Biochemist: The target is a PemK/MazF family toxin from a type II toxin-antitoxin system: MSFQQGDIVWVDFPFTDGTQTKPRPALVISNEVVNDTGDYILIQITSKVKKDGLSLELTSEDYQEAPLEIKSFIRFHKIFILNESLILSKKTAITKTFKEKVIDSILSLLK

The starting binder is an antibody Fv: VH: EVQLVQSGAEVKKPGASVKVSCKASGYTFTDAYIHWVRQAPGQGLEWIGGINAFTGRKFYRRKFQGRVTMTADTSTSTVYMELSSLRSEDTAVYYCARRDLLENRGFDYWGQGTLVTVSS VL: DVQVTQSPSSLSASVGDRVTITCRSSQSDPEGWARYFLSWYLHKPGKAPQLLIYEASKRASGVPDRFSGSGSGTDFTLTISSLQPEDFATYYCQQSIGTPYTFGQGTKVEIK

How does it sit?

Structural biologist: None of these binders has been made or assayed; structures and outcomes alike are computed. H: and L: mark the heavy and light chains, each numbered sequentially, and unprefixed residues are the target's.

In CDR-L1, L:Trp33, L:Tyr36 and L:Phe37 gather around Trp10, while L:Glu31 meets the stretch from Thr46 to Lys48. On the heavy side, H:Tyr33 rests on Leu88, H:Arg57 forms a salt bridge with Asp12, and H:Leu101 pairs backbone to backbone with Lys90. This is our first template, meaning the best design so far, against which each candidate is judged.

Biochemist: Is L:Glu31→Asn likely to be harmful to binding?

Structural biologist: Yes, it is predicted to be very harmful. The glutamate hydrogen-bonds with Thr46 and Ser47 and lies against Lys48. Asparagine is shorter and uncharged, so it may be unable to sustain that network, but the candidate has no reliable modelled pose to inspect. The template stays.

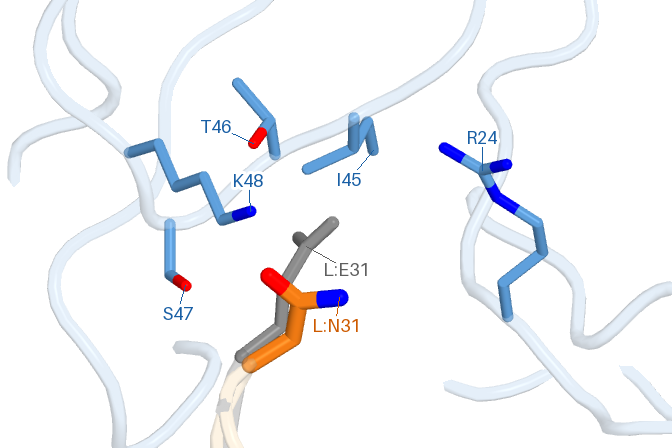
L:Glu31→Asn near Thr46, Ser47 and Lys48, with the old side chain gray, the new one orange and target residues blue. Here and below, any dashes link polar atoms that lie close in one sampled model; some don't hold up in repeat predictions, and the text doesn't count them.

Biochemist: Estimate whether L:Asp29→Gln improves, impairs or maintains binding.

Structural biologist: It is expected to impair binding severely, so we keep aspartate. This CDR-L1 residue has no persistent target contact, and the glutamine variant cannot be placed with confidence, so contacts offer no explanation. Perhaps aspartate helps shape the loop.

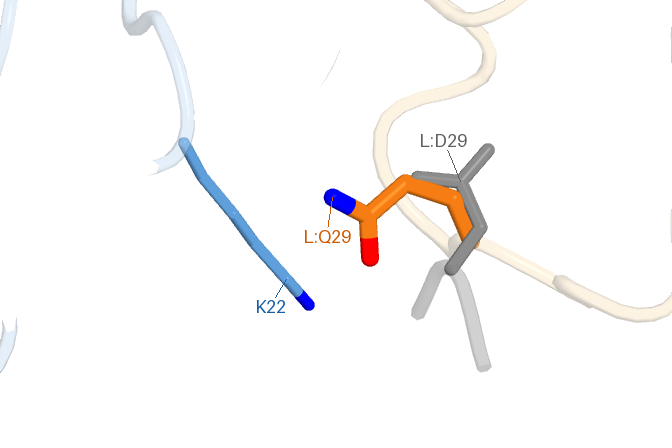
L:Asp29→Gln, shown with the target's Lys22.

Biochemist: How would you characterise the impact of H:Asn104→Asp on the bound state?

Structural biologist: The modelled bound state is stabilised. In CDR-H3, asparagine leans on Trp10, whereas aspartate sits against Ser89 and hydrogen-bonds to it. Its negative charge may also suit a strand carrying Lys90 and Lys91. Although H:Tyr33, L:Pro30 and L:Tyr36 give up hydrogen bonds, this candidate becomes the template.

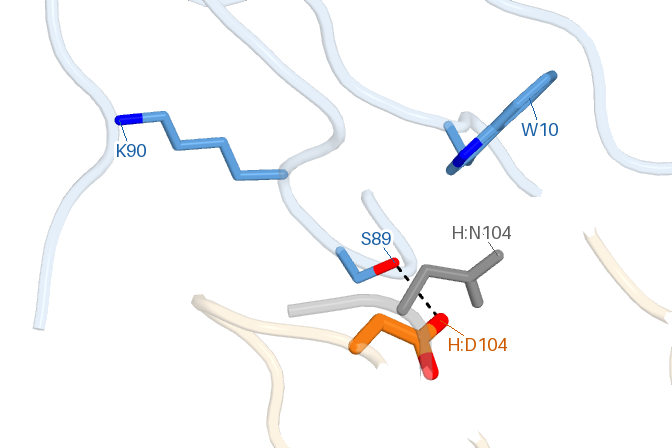
H:Asn104→Asp with the target's Trp10, Ser89 and Lys90.

Biochemist: Does H:Phe54→His improve binding, or is it a liability?

Structural biologist: It improves predicted binding. This CDR-H2 phenylalanine only grazes Met1 and Glu84. Histidine keeps a flat ring but adds nitrogens, and it hydrogen-bonds to Glu84, which probably makes it a better neighbour for that acid. We carry it forward.

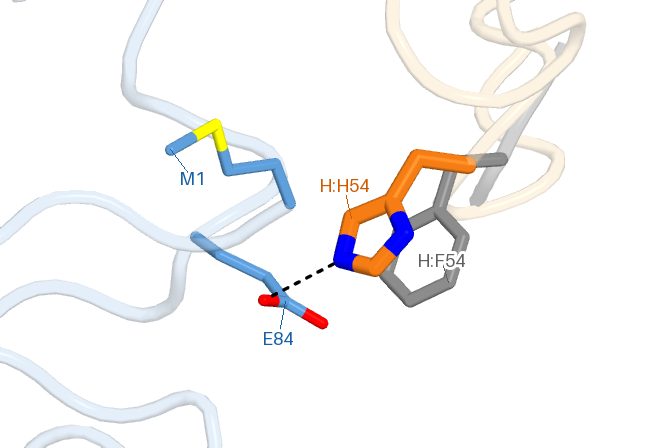
H:Phe54→His with the target's Met1 and Glu84.

Biochemist: If we make L:Arg35→Tyr, do we lose affinity?

Structural biologist: No, predicted affinity is about the same. In the template, this CDR-L1 arginine pairs with Glu69 and touches Ile70; tyrosine finds no lasting partner. Meanwhile, L:Asp29 gains a salt bridge to Arg24 and L:Glu31 engages Thr46, which may compensate. The template keeps arginine.

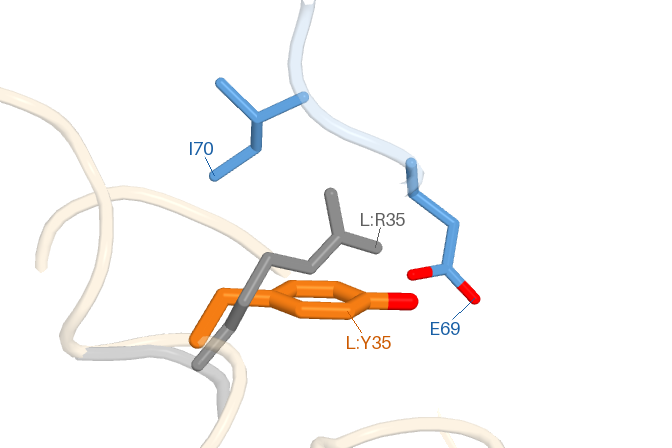
L:Arg35→Tyr with the target's Glu69 and Ile70.

Biochemist: Is H:Asp104→Asn likely to harm binding?

Structural biologist: Yes, the reversal is predicted to be harmful. Asparagine returns to Trp10, and L:Pro30 regains its bond to Lys48, but H:Tyr33 loses its bond to the Leu88 backbone and H:Leu102 leaves Phe3. Asparagine also hydrogen-bonds to Ser89 here, so that bond alone cannot explain aspartate's advantage. Charge is a more plausible reason. Aspartate stays.

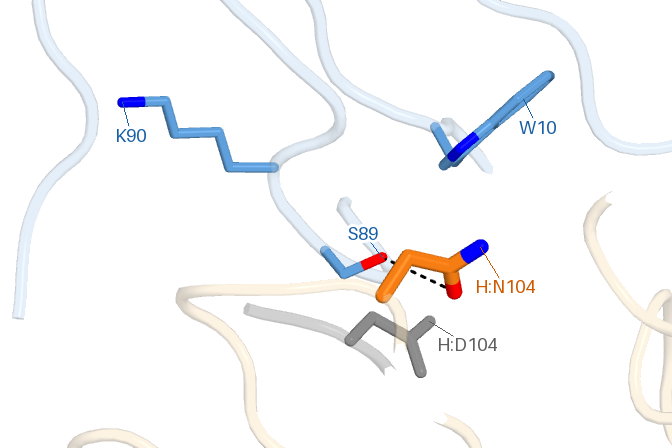
H:Asp104→Asn with the target's Trp10, Ser89 and Lys90.

Biochemist: Would you estimate that H:Leu102→Trp improves, impairs or maintains binding?

Structural biologist: It is expected to maintain binding. This CDR-H3 leucine covers Met1 and Phe3, and tryptophan reaches Ser2 and Lys90 as well. Extra contact around a possibly mobile chain end may be worth little, and we retain leucine.

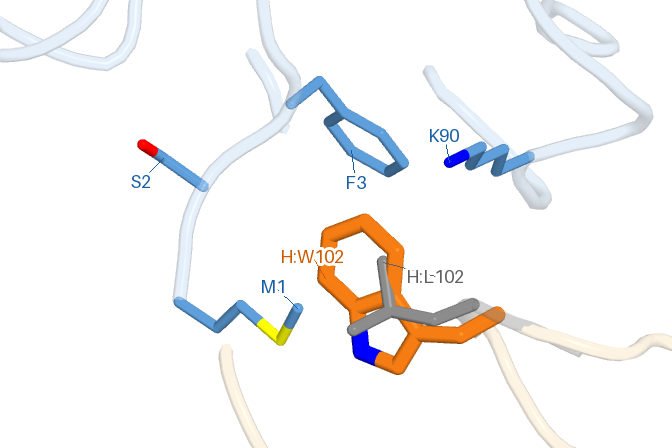
H:Leu102→Trp with the target's Met1, Ser2, Phe3 and Lys90.

Biochemist: What does L:Ile97→Val do to the bound state?

Structural biologist: Its computed stability is essentially unaltered. Isoleucine, in CDR-L3, touches Pro23, while the smaller valine touches Lys22 instead. That looks like an even trade, and the template is unchanged.

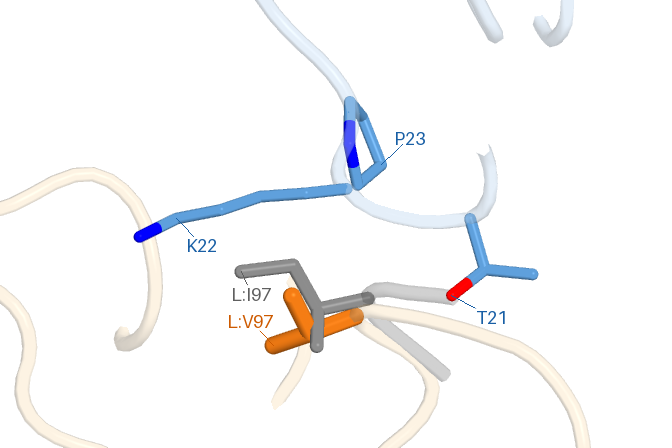
L:Ile97→Val with the target's Thr21, Lys22 and Pro23.

Biochemist: Is L:Ile97→Trp an improvement or a liability?

Structural biologist: It is a predicted improvement. Tryptophan spans both Lys22 and Pro23, where isoleucine reaches only the proline. A broad aromatic face can suit a proline ring and the hydrocarbon stem of lysine. Elsewhere, H:Leu101 gains contact with Met1, and L:Glu31 settles against Thr46 with a hydrogen bond. This becomes the template.

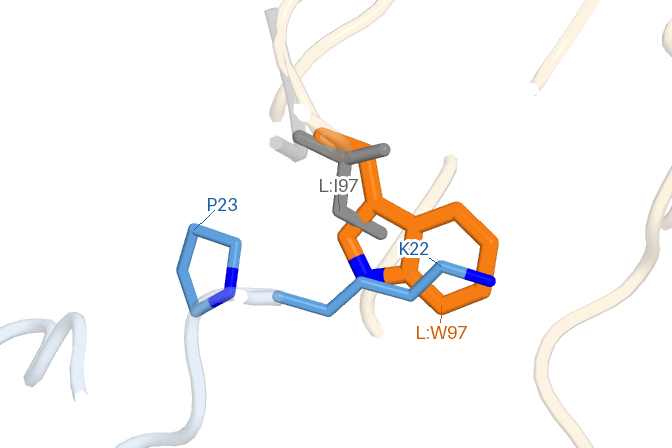
L:Ile97→Trp with the target's Lys22 and Pro23.

Biochemist: If we make L:Trp97→Leu, do we lose affinity?

Structural biologist: Yes, predicted affinity falls. Leucine still touches Lys22 and Pro23, so merely reaching both is insufficient. L:Gln27 loses its hydrogen bond to Lys22, and L:Glu31 loses its packing against Thr46 and its bond to the Ser47 backbone. The larger ring may help seat neighbouring CDR-L1. Tryptophan stays.

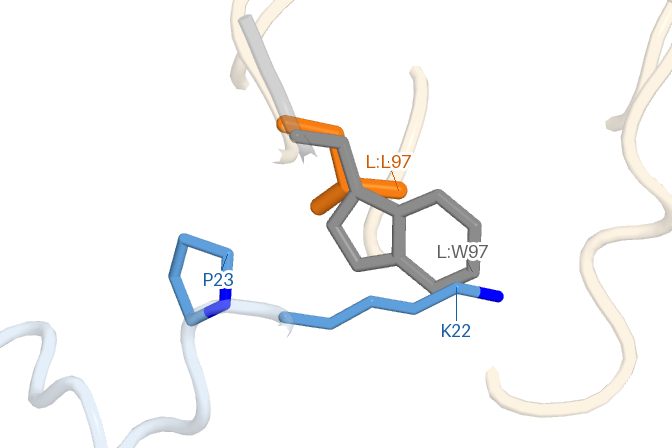
L:Trp97→Leu with the target's Lys22 and Pro23.

Biochemist: Is L:Tyr36→Phe likely to be harmful?

Structural biologist: No, it is predicted to be neutral. Removing the hydroxyl costs this residue its hydrogen bonds to Glu69 and Ile70, but the ring still lies against Trp10, Ile70 and Lys91, and L:Arg35 picks up a bond to the Glu69 backbone. The ring seems to matter more than the hydroxyl. The template retains tyrosine.

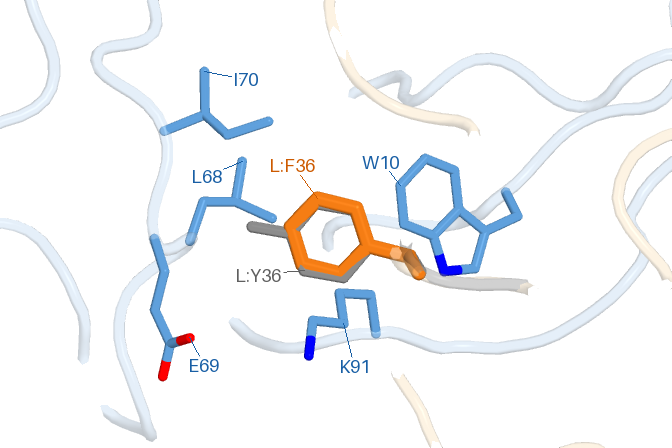
L:Tyr36→Phe with the target's Trp10, Glu69, Ile70 and Lys91.

Biochemist: Estimate whether H:Leu102→Tyr improves, impairs or maintains binding.

Structural biologist: It maintains computed binding. Tyrosine keeps the Met1 and Phe3 contacts, adds Ser2 and hydrogen-bonds to the Met1 backbone, as H:Asp31 now does too. However, H:His54 and H:Leu101 lose touch with Met1, so the gains may simply be offset. Leucine remains.

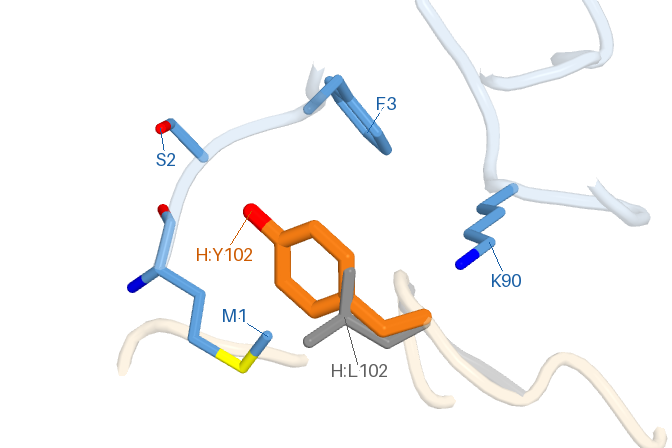
H:Leu102→Tyr with the target's Met1, Ser2, Phe3 and Lys90.

Biochemist: How would you characterise the impact of L:Glu31→His?

Structural biologist: The modelled bound state is strongly destabilised. Glutamate engages Thr46, Ser47 and Lys48, whereas histidine holds on to nothing consistently. The binder shifts, and even H:Tyr33, H:His54 and H:Thr55 lose contacts. Together with the asparagine result, this suggests that a flexible acid here helps position the whole Fv. We keep glutamate.

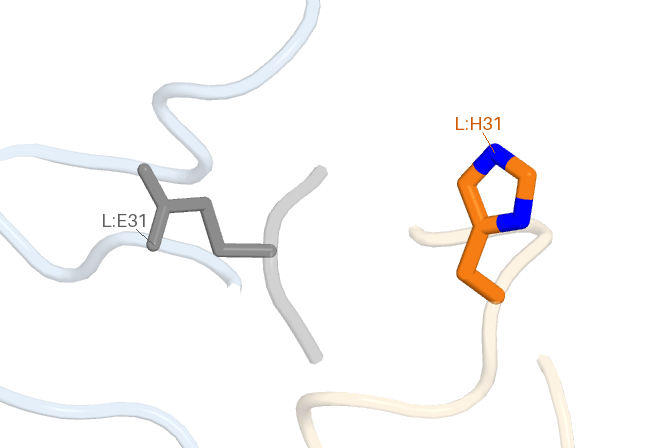
L:Glu31→His, with the old binder superimposed on the candidate's pose.

Biochemist: Does H:Asp104→Tyr improve binding, or is it a liability?

Structural biologist: It is a predicted liability. Tyrosine only brushes Ser89 and Lys90, without aspartate's hydrogen bond. The bonds from H:Tyr33 to Leu88 and from L:Tyr36 to the Glu69 side chain also go, as does the H:Leu102 contact with Phe3. Like asparagine, tyrosine lacks the charge, and its bulk may fit poorly. The template stands.

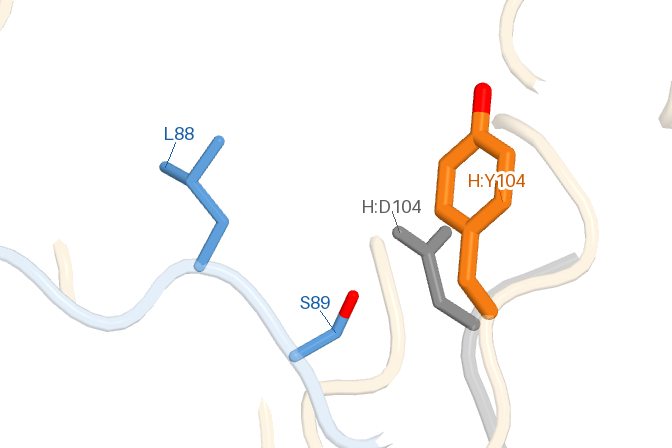
H:Asp104→Tyr with the target's Leu88 and Ser89.

Biochemist: Do we lose affinity with L:Glu55→Asp?

Structural biologist: No, predicted affinity is kept. Either acid at this CDR-L2 position forms a salt bridge with Lys91. The shorter one avoids the like charge of Glu69, but L:Tyr36 loses a hydrogen bond to that residue, perhaps cancelling the benefit. Glutamate stays.

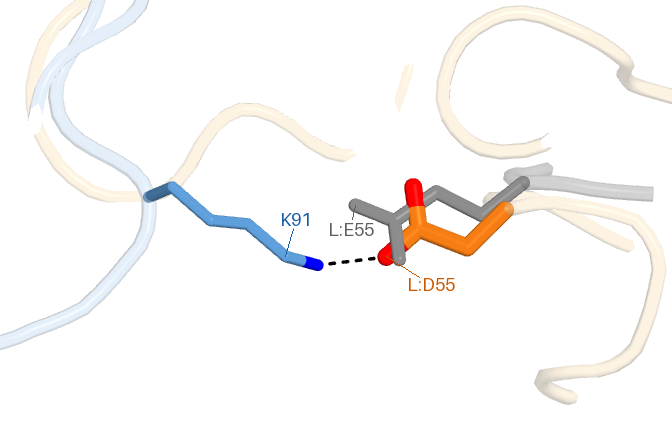
L:Glu55→Asp with the target's Lys91.

Biochemist: Is H:Asp31→Leu likely to harm binding?

Structural biologist: No, it is expected to be neutral. This CDR-H1 aspartate touches Met1; leucine makes no stable contact, and H:Leu102 also lets go of Met1. Those contacts appear to contribute little. The replacement is not carried forward.

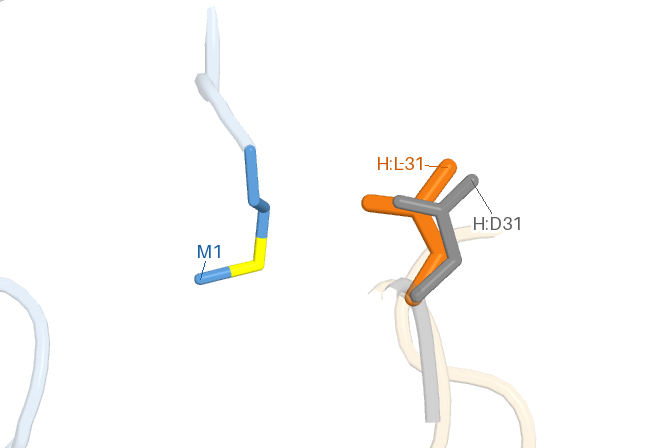
H:Asp31→Leu with the target's Met1.

Biochemist: Which design comes out best overall?

Structural biologist: The one carrying H:Phe54→His, H:Asn104→Asp and L:Ile97→Trp. It is predicted to bind far better than the start, with a confidently modelled interface.

Its sequence is: VH: EVQLVQSGAEVKKPGASVKVSCKASGYTFTDAYIHWVRQAPGQGLEWIGGINAHTGRKFYRRKFQGRVTMTADTSTSTVYMELSSLRSEDTAVYYCARRDLLEDRGFDYWGQGTLVTVSS VL: DVQVTQSPSSLSASVGDRVTITCRSSQSDPEGWARYFLSWYLHKPGKAPQLLIYEASKRASGVPDRFSGSGSGTDFTLTISSLQPEDFATYYCQQSWGTPYTFGQGTKVEIK

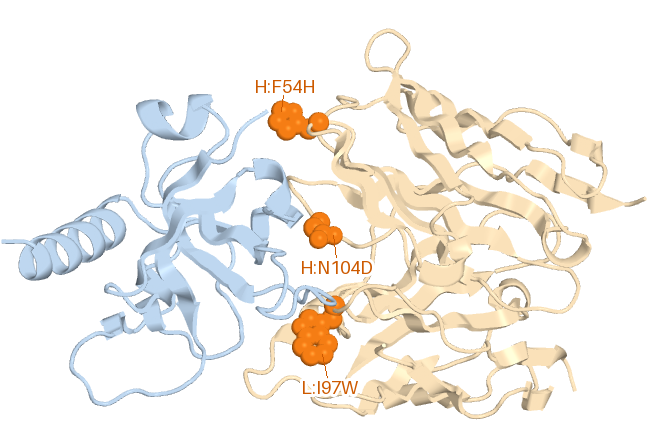
The whole final complex, with the target pale blue, the binder pale orange and side chains that differ from the start as orange spheres.

Biochemist: So what does this target want from a binder?

Structural biologist: The predictions favor glutamate at L:31 against Thr46 to Lys48, a small acid at H:104 beside Ser89, a hydrogen-bonding ring at H:54 facing Glu84, and a broad aromatic at L:97 over Lys22 and Pro23. The best design also keeps the CDR-L1 aromatics around Trp10, H:Tyr33 on Leu88 and H:Arg57 paired with Asp12, although of these only L:Tyr36 is varied, and it can spare its hydroxyl.

Either acid serves at L:55, while larger rings at H:102, tyrosine at L:35 and leucine at H:31 bring no predicted gain. The models argue against asparagine or tyrosine at H:104 and smaller aliphatic side chains at L:97. Above all, they disfavor asparagine or histidine at L:31, and glutamine in place of L:Asp29, even though that aspartate has no lasting target contact in the starting or final design.